Q: The target is an EthD domain-containing protein from bacteria, with this sequence: MFTIRATYIPKDDMYFDKEYYVTHHLPLAKKLLSGHVNYIKLYAEFGTRVMMSENEFRSPGVFVLLVNSKTDVDDFNAFRTSDDVKPLRDDIKNYTNCVPEWTVAEVVM
The binder is a minibinder of 91 residues, and the starting sequence is: RRIRYKGADDPAAPRMAAHLAPRLARLGLEVVRPAPVDPRLAEAARRAERRRPIARLPGGQILLYLDPSGRYLYVANRYTNVIFVYEVRRR

Backbone model:
Amino acid sequence: MFTIRATYIPKDDMYFDKEYYVTHHLPLAKKLLSGHVNYIKLYAEFGTRVMMSENEFRSPGVFVLLVNSKTDVDDFNAFRTSDDVKPLRDDIKNYTNCVPEWTVAEVVM
Amino acid sequence: RRIRYKGADDPAAPRMAAHLAPRLARLGLEVVRPAPVDPRLAEAARRAERRRPIARLPGGQILLYLDPSGRYLYVANRYTNVIFVYEVRRR
């Protein structure tokens, strides 16, 4: 199993509209992904901080996709680089001016 | 937590002002310029924050505070601990 993450990187002039993200962007992502990527879980995290010492702020928002296999990761990468991603990409400005960092990790459960 | 004040010499201040401009216009306010940051700013900002914010942006992370004179706007981001400071006028 693998997690695919988009971690939005904070900056001093950042905005991140959580309400818009939850009510508009996530439903749109679920709709568009359902024809391209098989996933186990899709969720988001907001206001990521270091738990101890000063609770340093890390990210206003994180998108997470849990998938079964490397093939599913490759399908996501193909979607993300295709014209079919355009409605999601064009919607980003409606909730944030932050740029996401994309990562993948193996999951052992 | 450390609060960081940003104004006249910070390039992020004009970008944040541009983002806020439509909302400020609905409040009858216009940004004149990002304000100079000096030692007295922290006390003035704390006074403004003891009052009610004049607006809360959608998503609730950014709060707008106006000082009692109506000439200075403080834009507080709850995530970053950054406060942008602007000179404003009524429009």
Where does the binder sit, and what holds it there?

A: It sits on the target's loop from Pro10 to Tyr15, with the loop around Phe57 alongside. Two target acids, Asp12 and Asp13, are central. The binder's Arg4 and Lys6 form salt bridges with Asp12, and its Arg15 forms one with Asp13. Its Ala12 and Met16 rest on Asp13, Phe84 covers both acids, His19 and Ile62 lie against Tyr15, and Tyr79 touches Met14 and Phe57. One awkward feature is the binder's Asp10, a like charge close to Asp12. Nothing here was measured in a laboratory: structures and outcomes alike come from a structure prediction model. Each candidate is compared with the reference, meaning the best design so far.

Q: The first candidate is Gln61→Gly, in a binder loop. How does it do?

A: It ranks lower, so the reference stays. Gln61 has only a marginal contact with the target's Phe16, and the model settles on no reliable placement for the glycine version. So slight a contact doesn't explain the drop.

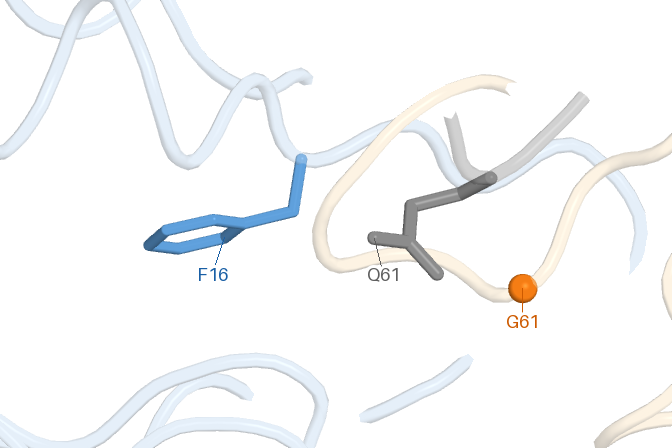
Gln61→Gly in close-up, with the old side chain gray, the new one orange and the target's Phe16 blue. Throughout, dashed lines are the polar contacts of just the one model drawn; the text counts only contacts that most of the models share.

Q: Next, Glu49→Arg + Val82→Ser. The first site is in helix 2, the second in strand 6. What happens?

A: The pair is less likely to bind, by the model, and isn't carried forward. Glu49 has no steady target contact, while Val82 lies against the target's Asp12. No dependable pose comes back, so the new contacts can't be read, and nothing here separates the two edits.

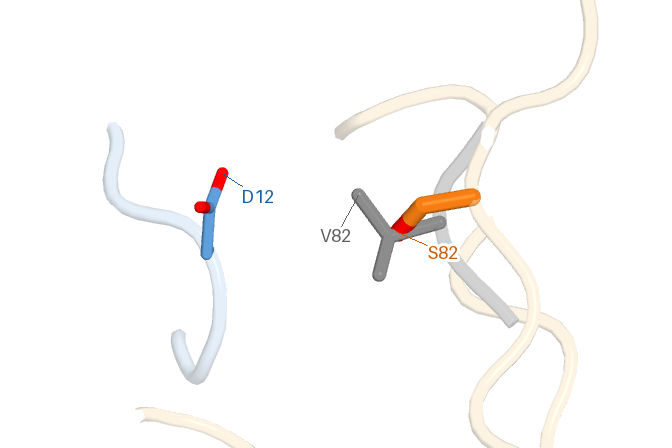
Val82→Ser in close-up, with the target's Asp12.

Q: What about Pro58→Gly + Tyr86→Phe?

A: This candidate is predicted to be deleterious, and the reference is unchanged. Pro58, in a loop, rests against the target's Asp17. Tyr86, in strand 6, makes no lasting contact with the target. The model is unsure where the altered binder goes, and the pair alone can't say which edit matters.

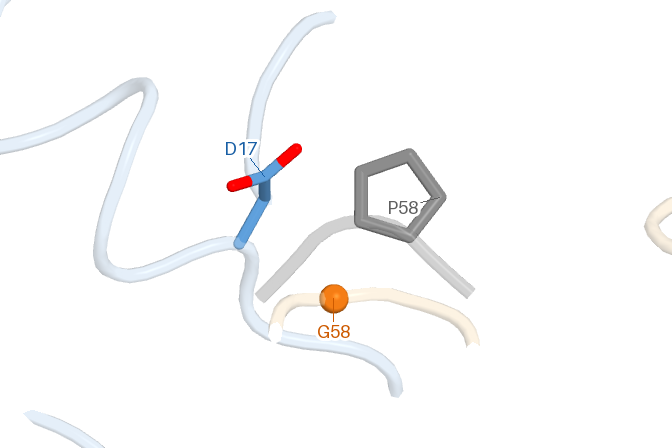
Pro58→Gly laid onto the earlier design's pose, near the target's Asp17.

Q: And Pro58→Gly by itself?

A: It also ranks lower and is set aside. This edit is therefore enough for a drop without any change at Tyr86. Glycine has no side chain to replace proline's contact with the target's Asp17, which probably contributes.

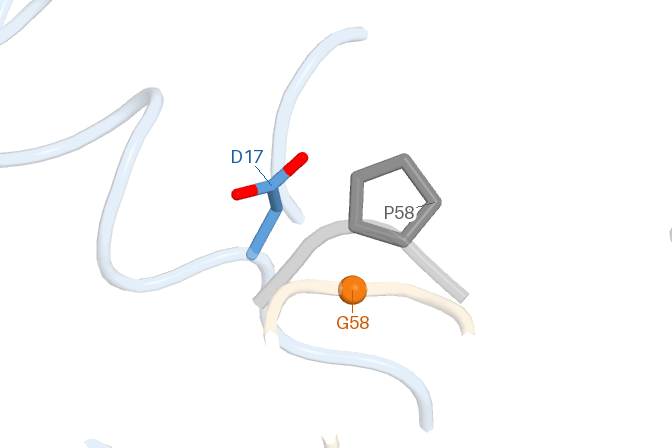
Pro58→Gly as a single edit, laid onto the earlier pose beside the target's Asp17.

Q: Does Ala44→Arg + Pro58→Gly change the picture?

A: No, it is less likely to bind than the reference, by the model, and is dropped. Ala44, in helix 2, has no steady target contact to lose. The glycine at 58 is already unfavorable alone, and whether Arg44 helps or hurts stays open.

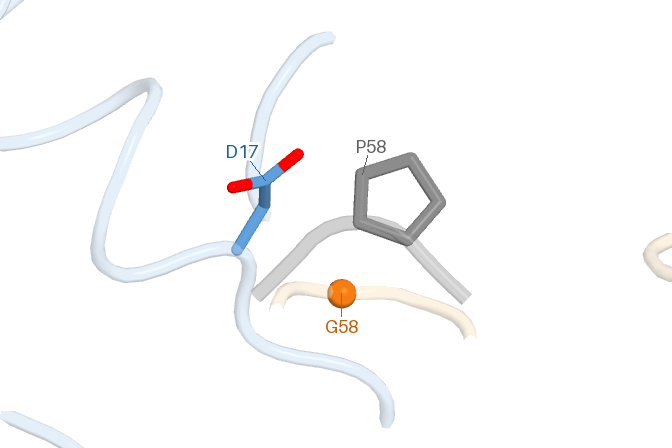
Pro58→Gly from the pair with Ala44→Arg, laid onto the earlier pose near the target's Asp17.

Q: Now Phe84→Met, in strand 6, where the phenylalanine covers the target's Asp12 and Asp13?

A: It ranks far lower, and Phe84 stays. Methionine is also nonpolar but has no aromatic ring, so the ring itself may matter against these acids. The pose is too uncertain to show what Met84 touches.

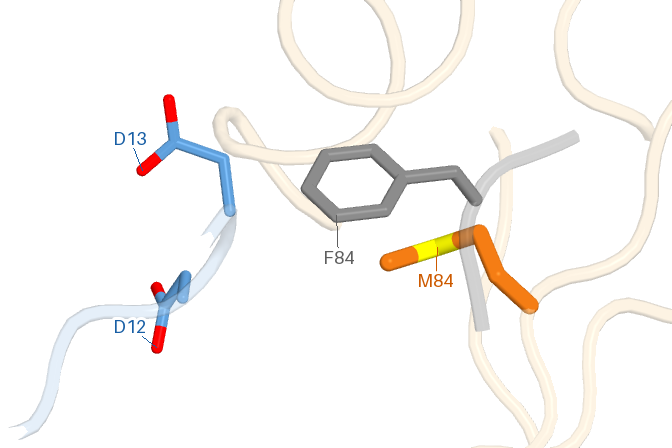
Phe84→Met in close-up, with the target's Asp12 and Asp13.

Q: Ala12→Leu puts a larger side chain in helix 1. How does that fare?

A: It is predicted to be deleterious, and the reference keeps its alanine. Ala12 rests on the target's Asp13. Leucine is bulkier and still nonpolar, so it may crowd that spot while offering the acid nothing, though no trustworthy pose confirms this.

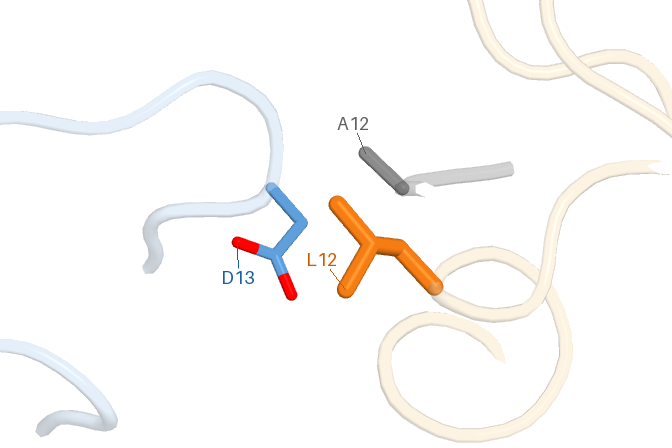
Ala12→Leu in close-up, with the target's Asp13.

Q: Tyr79→Ala + Val82→Ser comes next. What does the model say?

A: The candidate ranks much lower and goes no further. Tyr79, in a loop, covers the target's Met14 and Phe57, and Val82 touches Asp12. Alanine removes a large aromatic side chain, a likely part of the loss, but the edits came together and the blame can't be divided.

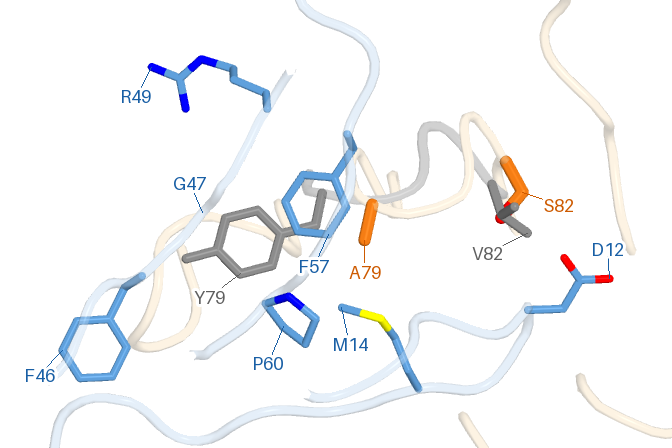
Tyr79→Ala + Val82→Ser in close-up, with target residues including Asp12, Met14 and Phe57.

Q: How about Arg15→Lys + Phe84→Leu?

A: That is predicted to be strongly deleterious, so both original residues stay. Arg15, in helix 1, pairs with the target's Asp13, and Phe84 covers Asp12 and Asp13. Lysine keeps the positive charge, whereas leucine loses the aromatic ring, as methionine did. That makes position 84 a plausible culprit, but the pair doesn't prove it.

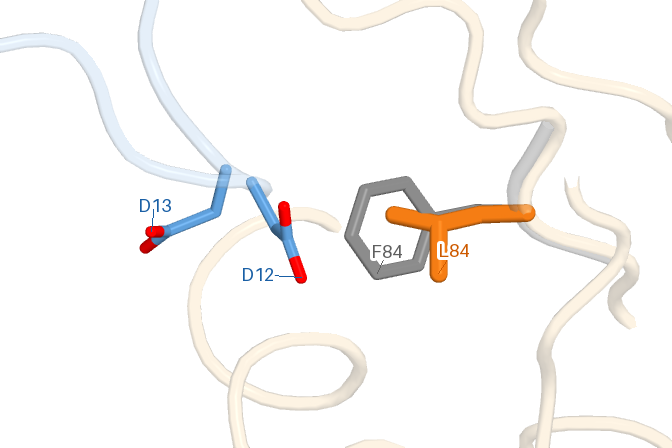
Phe84→Leu laid onto the earlier design's pose, near the target's Asp12 and Asp13.

Q: And Arg15→Tyr alone?

A: It ranks far below the reference, which keeps Arg15. Tyrosine carries no positive charge, so it can't form the salt bridge with the target's Asp13. That is the likeliest reason, although the predicted pose is too shaky to show what replaces it.

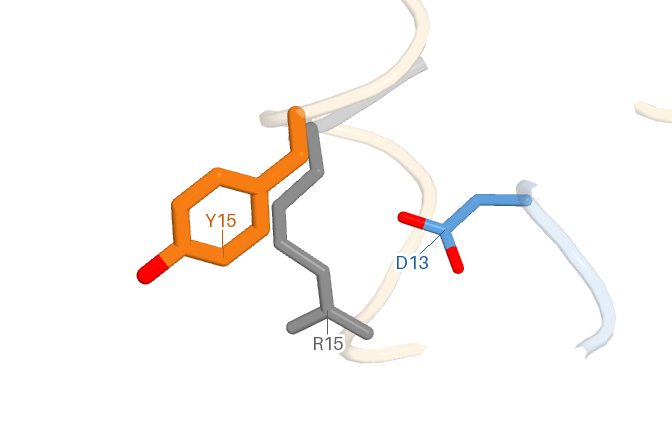
Arg15→Tyr laid onto the earlier design's pose, near the target's Asp13.

Q: Met16→Arg adds a positive charge in the same helix, close to an acid. Does the model favor it?

A: It does not: the candidate is less likely to bind, and Met16 remains. Met16 rests on the target's Asp13, which Arg15 already engages. Extra charge evidently isn't sufficient here, and a nonpolar side chain may suit the spot better.

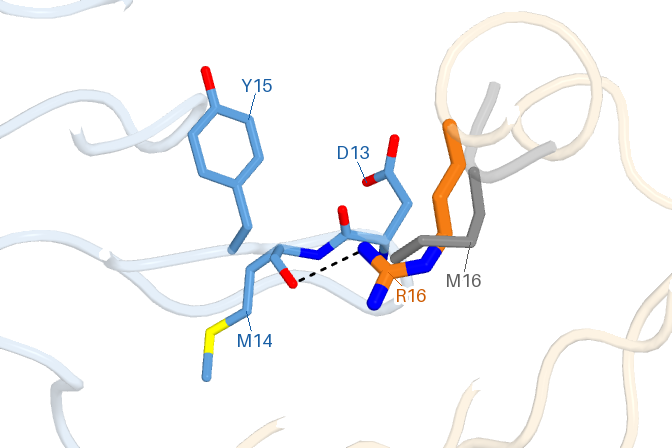
Met16→Arg in close-up, with the target's Asp13, Met14 and Tyr15.

Q: Next is Glu30→Asp + Val82→Ser. Glu30 is in strand 2, away from any steady target contact. What is the result?

A: This one ranks higher and becomes the new reference. Asp30 still has no steady contact, but Ser82 now hydrogen-bonds to the target's Asp12, where valine only lay against it. A small polar side chain plausibly suits an acid better.

Other contacts shift too. The binder's His19 gains hydrogen bonds to the backbone of Asp13 and to Asn97, and Gln61 now rests on Phe57. In exchange, Thr80 leaves Met14 and Phe84 loses its contact with Asp13. Since the edits came together, the gain can't be credited to Ser82 alone.

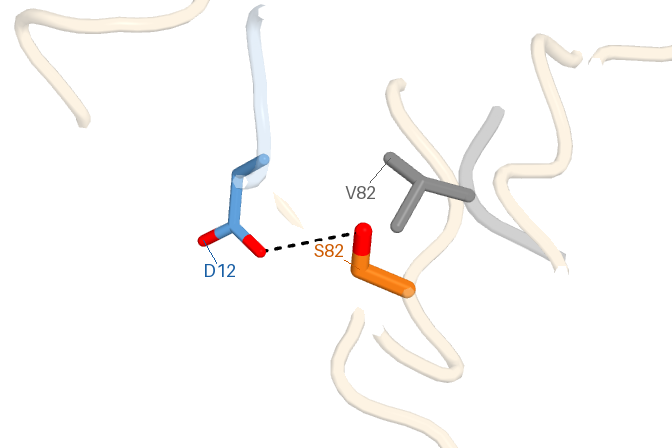
Val82→Ser in close-up, with the target's Asp12.

Q: With that reference, Gln61→Gly comes up again. Is the answer the same?

A: It is the opposite: the candidate ranks far higher and becomes the reference. Gln61 was resting on the target's Phe57, and Gly61 hardly reaches it. Meanwhile the neighboring loop's Arg78 gains hydrogen bonds to the backbone of Glu54 and to Asn55, and lies against Asn55.

Asp10 is also no longer a like charge close to Asp12, though His19 gives up its bond to Asn97. Removing the side chain at 61 may let the loops settle differently. The same edit lowered the rank in the starting design, so its value appears to depend on the surrounding sequence.

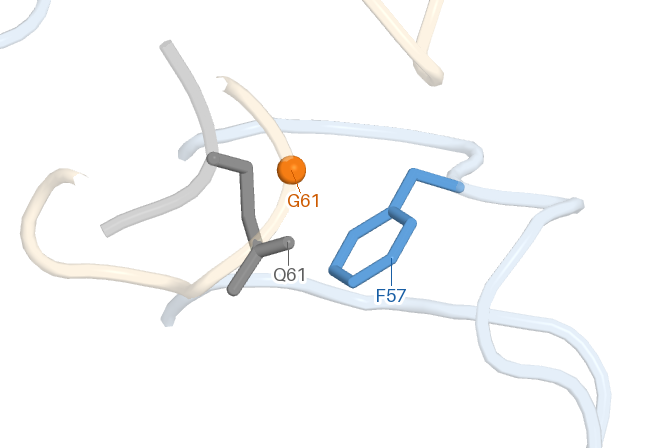
Gln61→Gly in close-up, with the target's Phe57.

Q: What does His19→Trp + Arg78→Tyr do to this reference?

A: It is predicted to be strongly deleterious, and neither edit is kept. His19 hydrogen-bonds to the backbone of the target's Asp13 and lies against Tyr15. Arg78 bonds to Glu54's backbone and to Asn55, and also engages Phe57. Both replacements are bulky aromatics, which may be poor substitutes for these polar contacts, but the share of each is unknown.

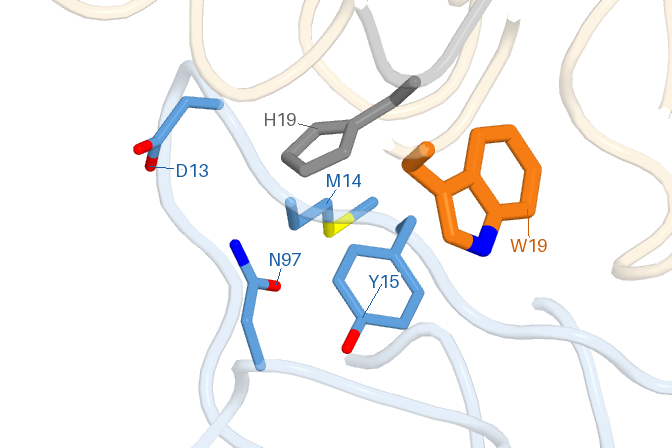
His19→Trp in close-up, with the target's Asp13, Met14, Tyr15 and Asn97.

Q: And Ala12→Leu + Asn77→Phe?

A: The pair ranks far lower, and the reference holds. Ala12→Leu was already unfavorable alone in the starting design. Asn77, in strand 5, hydrogen-bonds to the backbone of the target's Lys11 and Asp12, which phenylalanine's nonpolar side chain cannot do. That loss probably adds to the harm, though Asn77→Phe isn't tested alone.

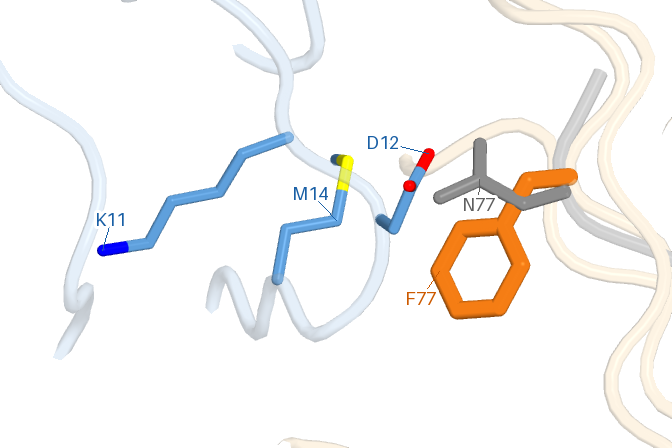
Asn77→Phe laid onto the earlier design's pose, near the target's Lys11, Asp12 and Met14.

Q: Arg1→Gly changes the first residue, in a loop with no steady target contact. Does it matter?

A: By the model, yes: the candidate is much less likely to bind, and Arg1 stays. The contacts don't explain why. The edit removes a positive charge, but no listed partner accounts for the size of the effect.

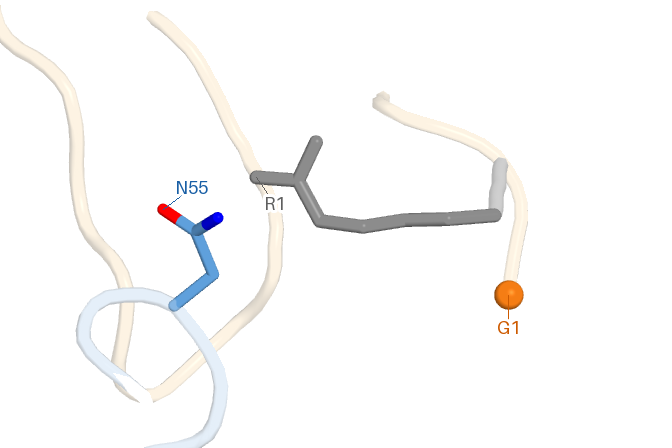
Arg1→Gly laid onto the earlier design's pose, near the target's Asn55.

Q: Which design ranks best overall?

A: The one carrying Glu30→Asp, Val82→Ser and Gln61→Gly, which ranks far above the start and has a confidently predicted interface. Its sequence is: RRIRYKGADDPAAPRMAAHLAPRLARLGLDVVRPAPVDPRLAEAARRAERRRPIARLPGGGILLYLDPSGRYLYVANRYTNSIFVYEVRRR

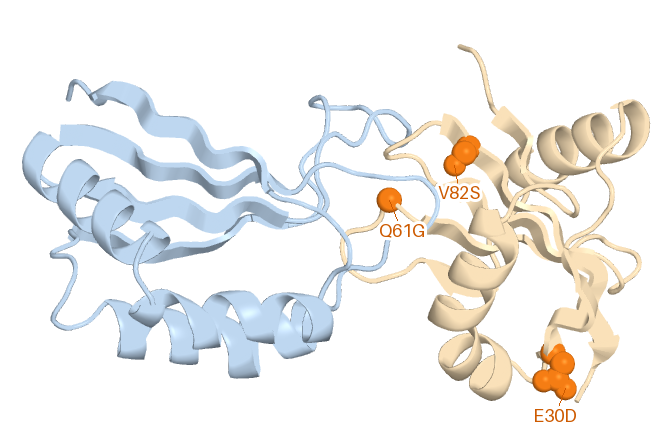
The whole final complex, with the target pale blue, the binder pale orange and the side chains that differ from the start shown as orange spheres.

Q: What, then, does this target want from a binder?

A: The predictions favor positive charge facing the target's acids. Arg4 and Lys6 pair with Asp12, though neither was varied, and Arg15 pairs with Asp13, where tyrosine fails badly. Lysine at 15 was tried only alongside another edit, so it remains uncertain.

Around those charges, they favor a small residue at 12, methionine over arginine at 16, and phenylalanine at 84, where methionine does far worse and leucine appears only in a poor pair. Proline at 58 is preferred to glycine. Tyr79 spans Pro10, Met14, Phe57, Ser59 and Pro60 in the final design, so a large aromatic looks valuable there, though alanine was tested only in a pair.

Polar side chains seem to suit His19, Asn77 and Arg78, which reach the target's backbone, but their replacements also came in pairs. Serine at 82 can bond to Asp12, yet it appears in both favorable and unfavorable combinations. Glycine at 61 helps only in the later background, so an edit that fails once may merit another try after the design changes. And Arg1 is a caution against assuming that a residue without visible contacts is free to change.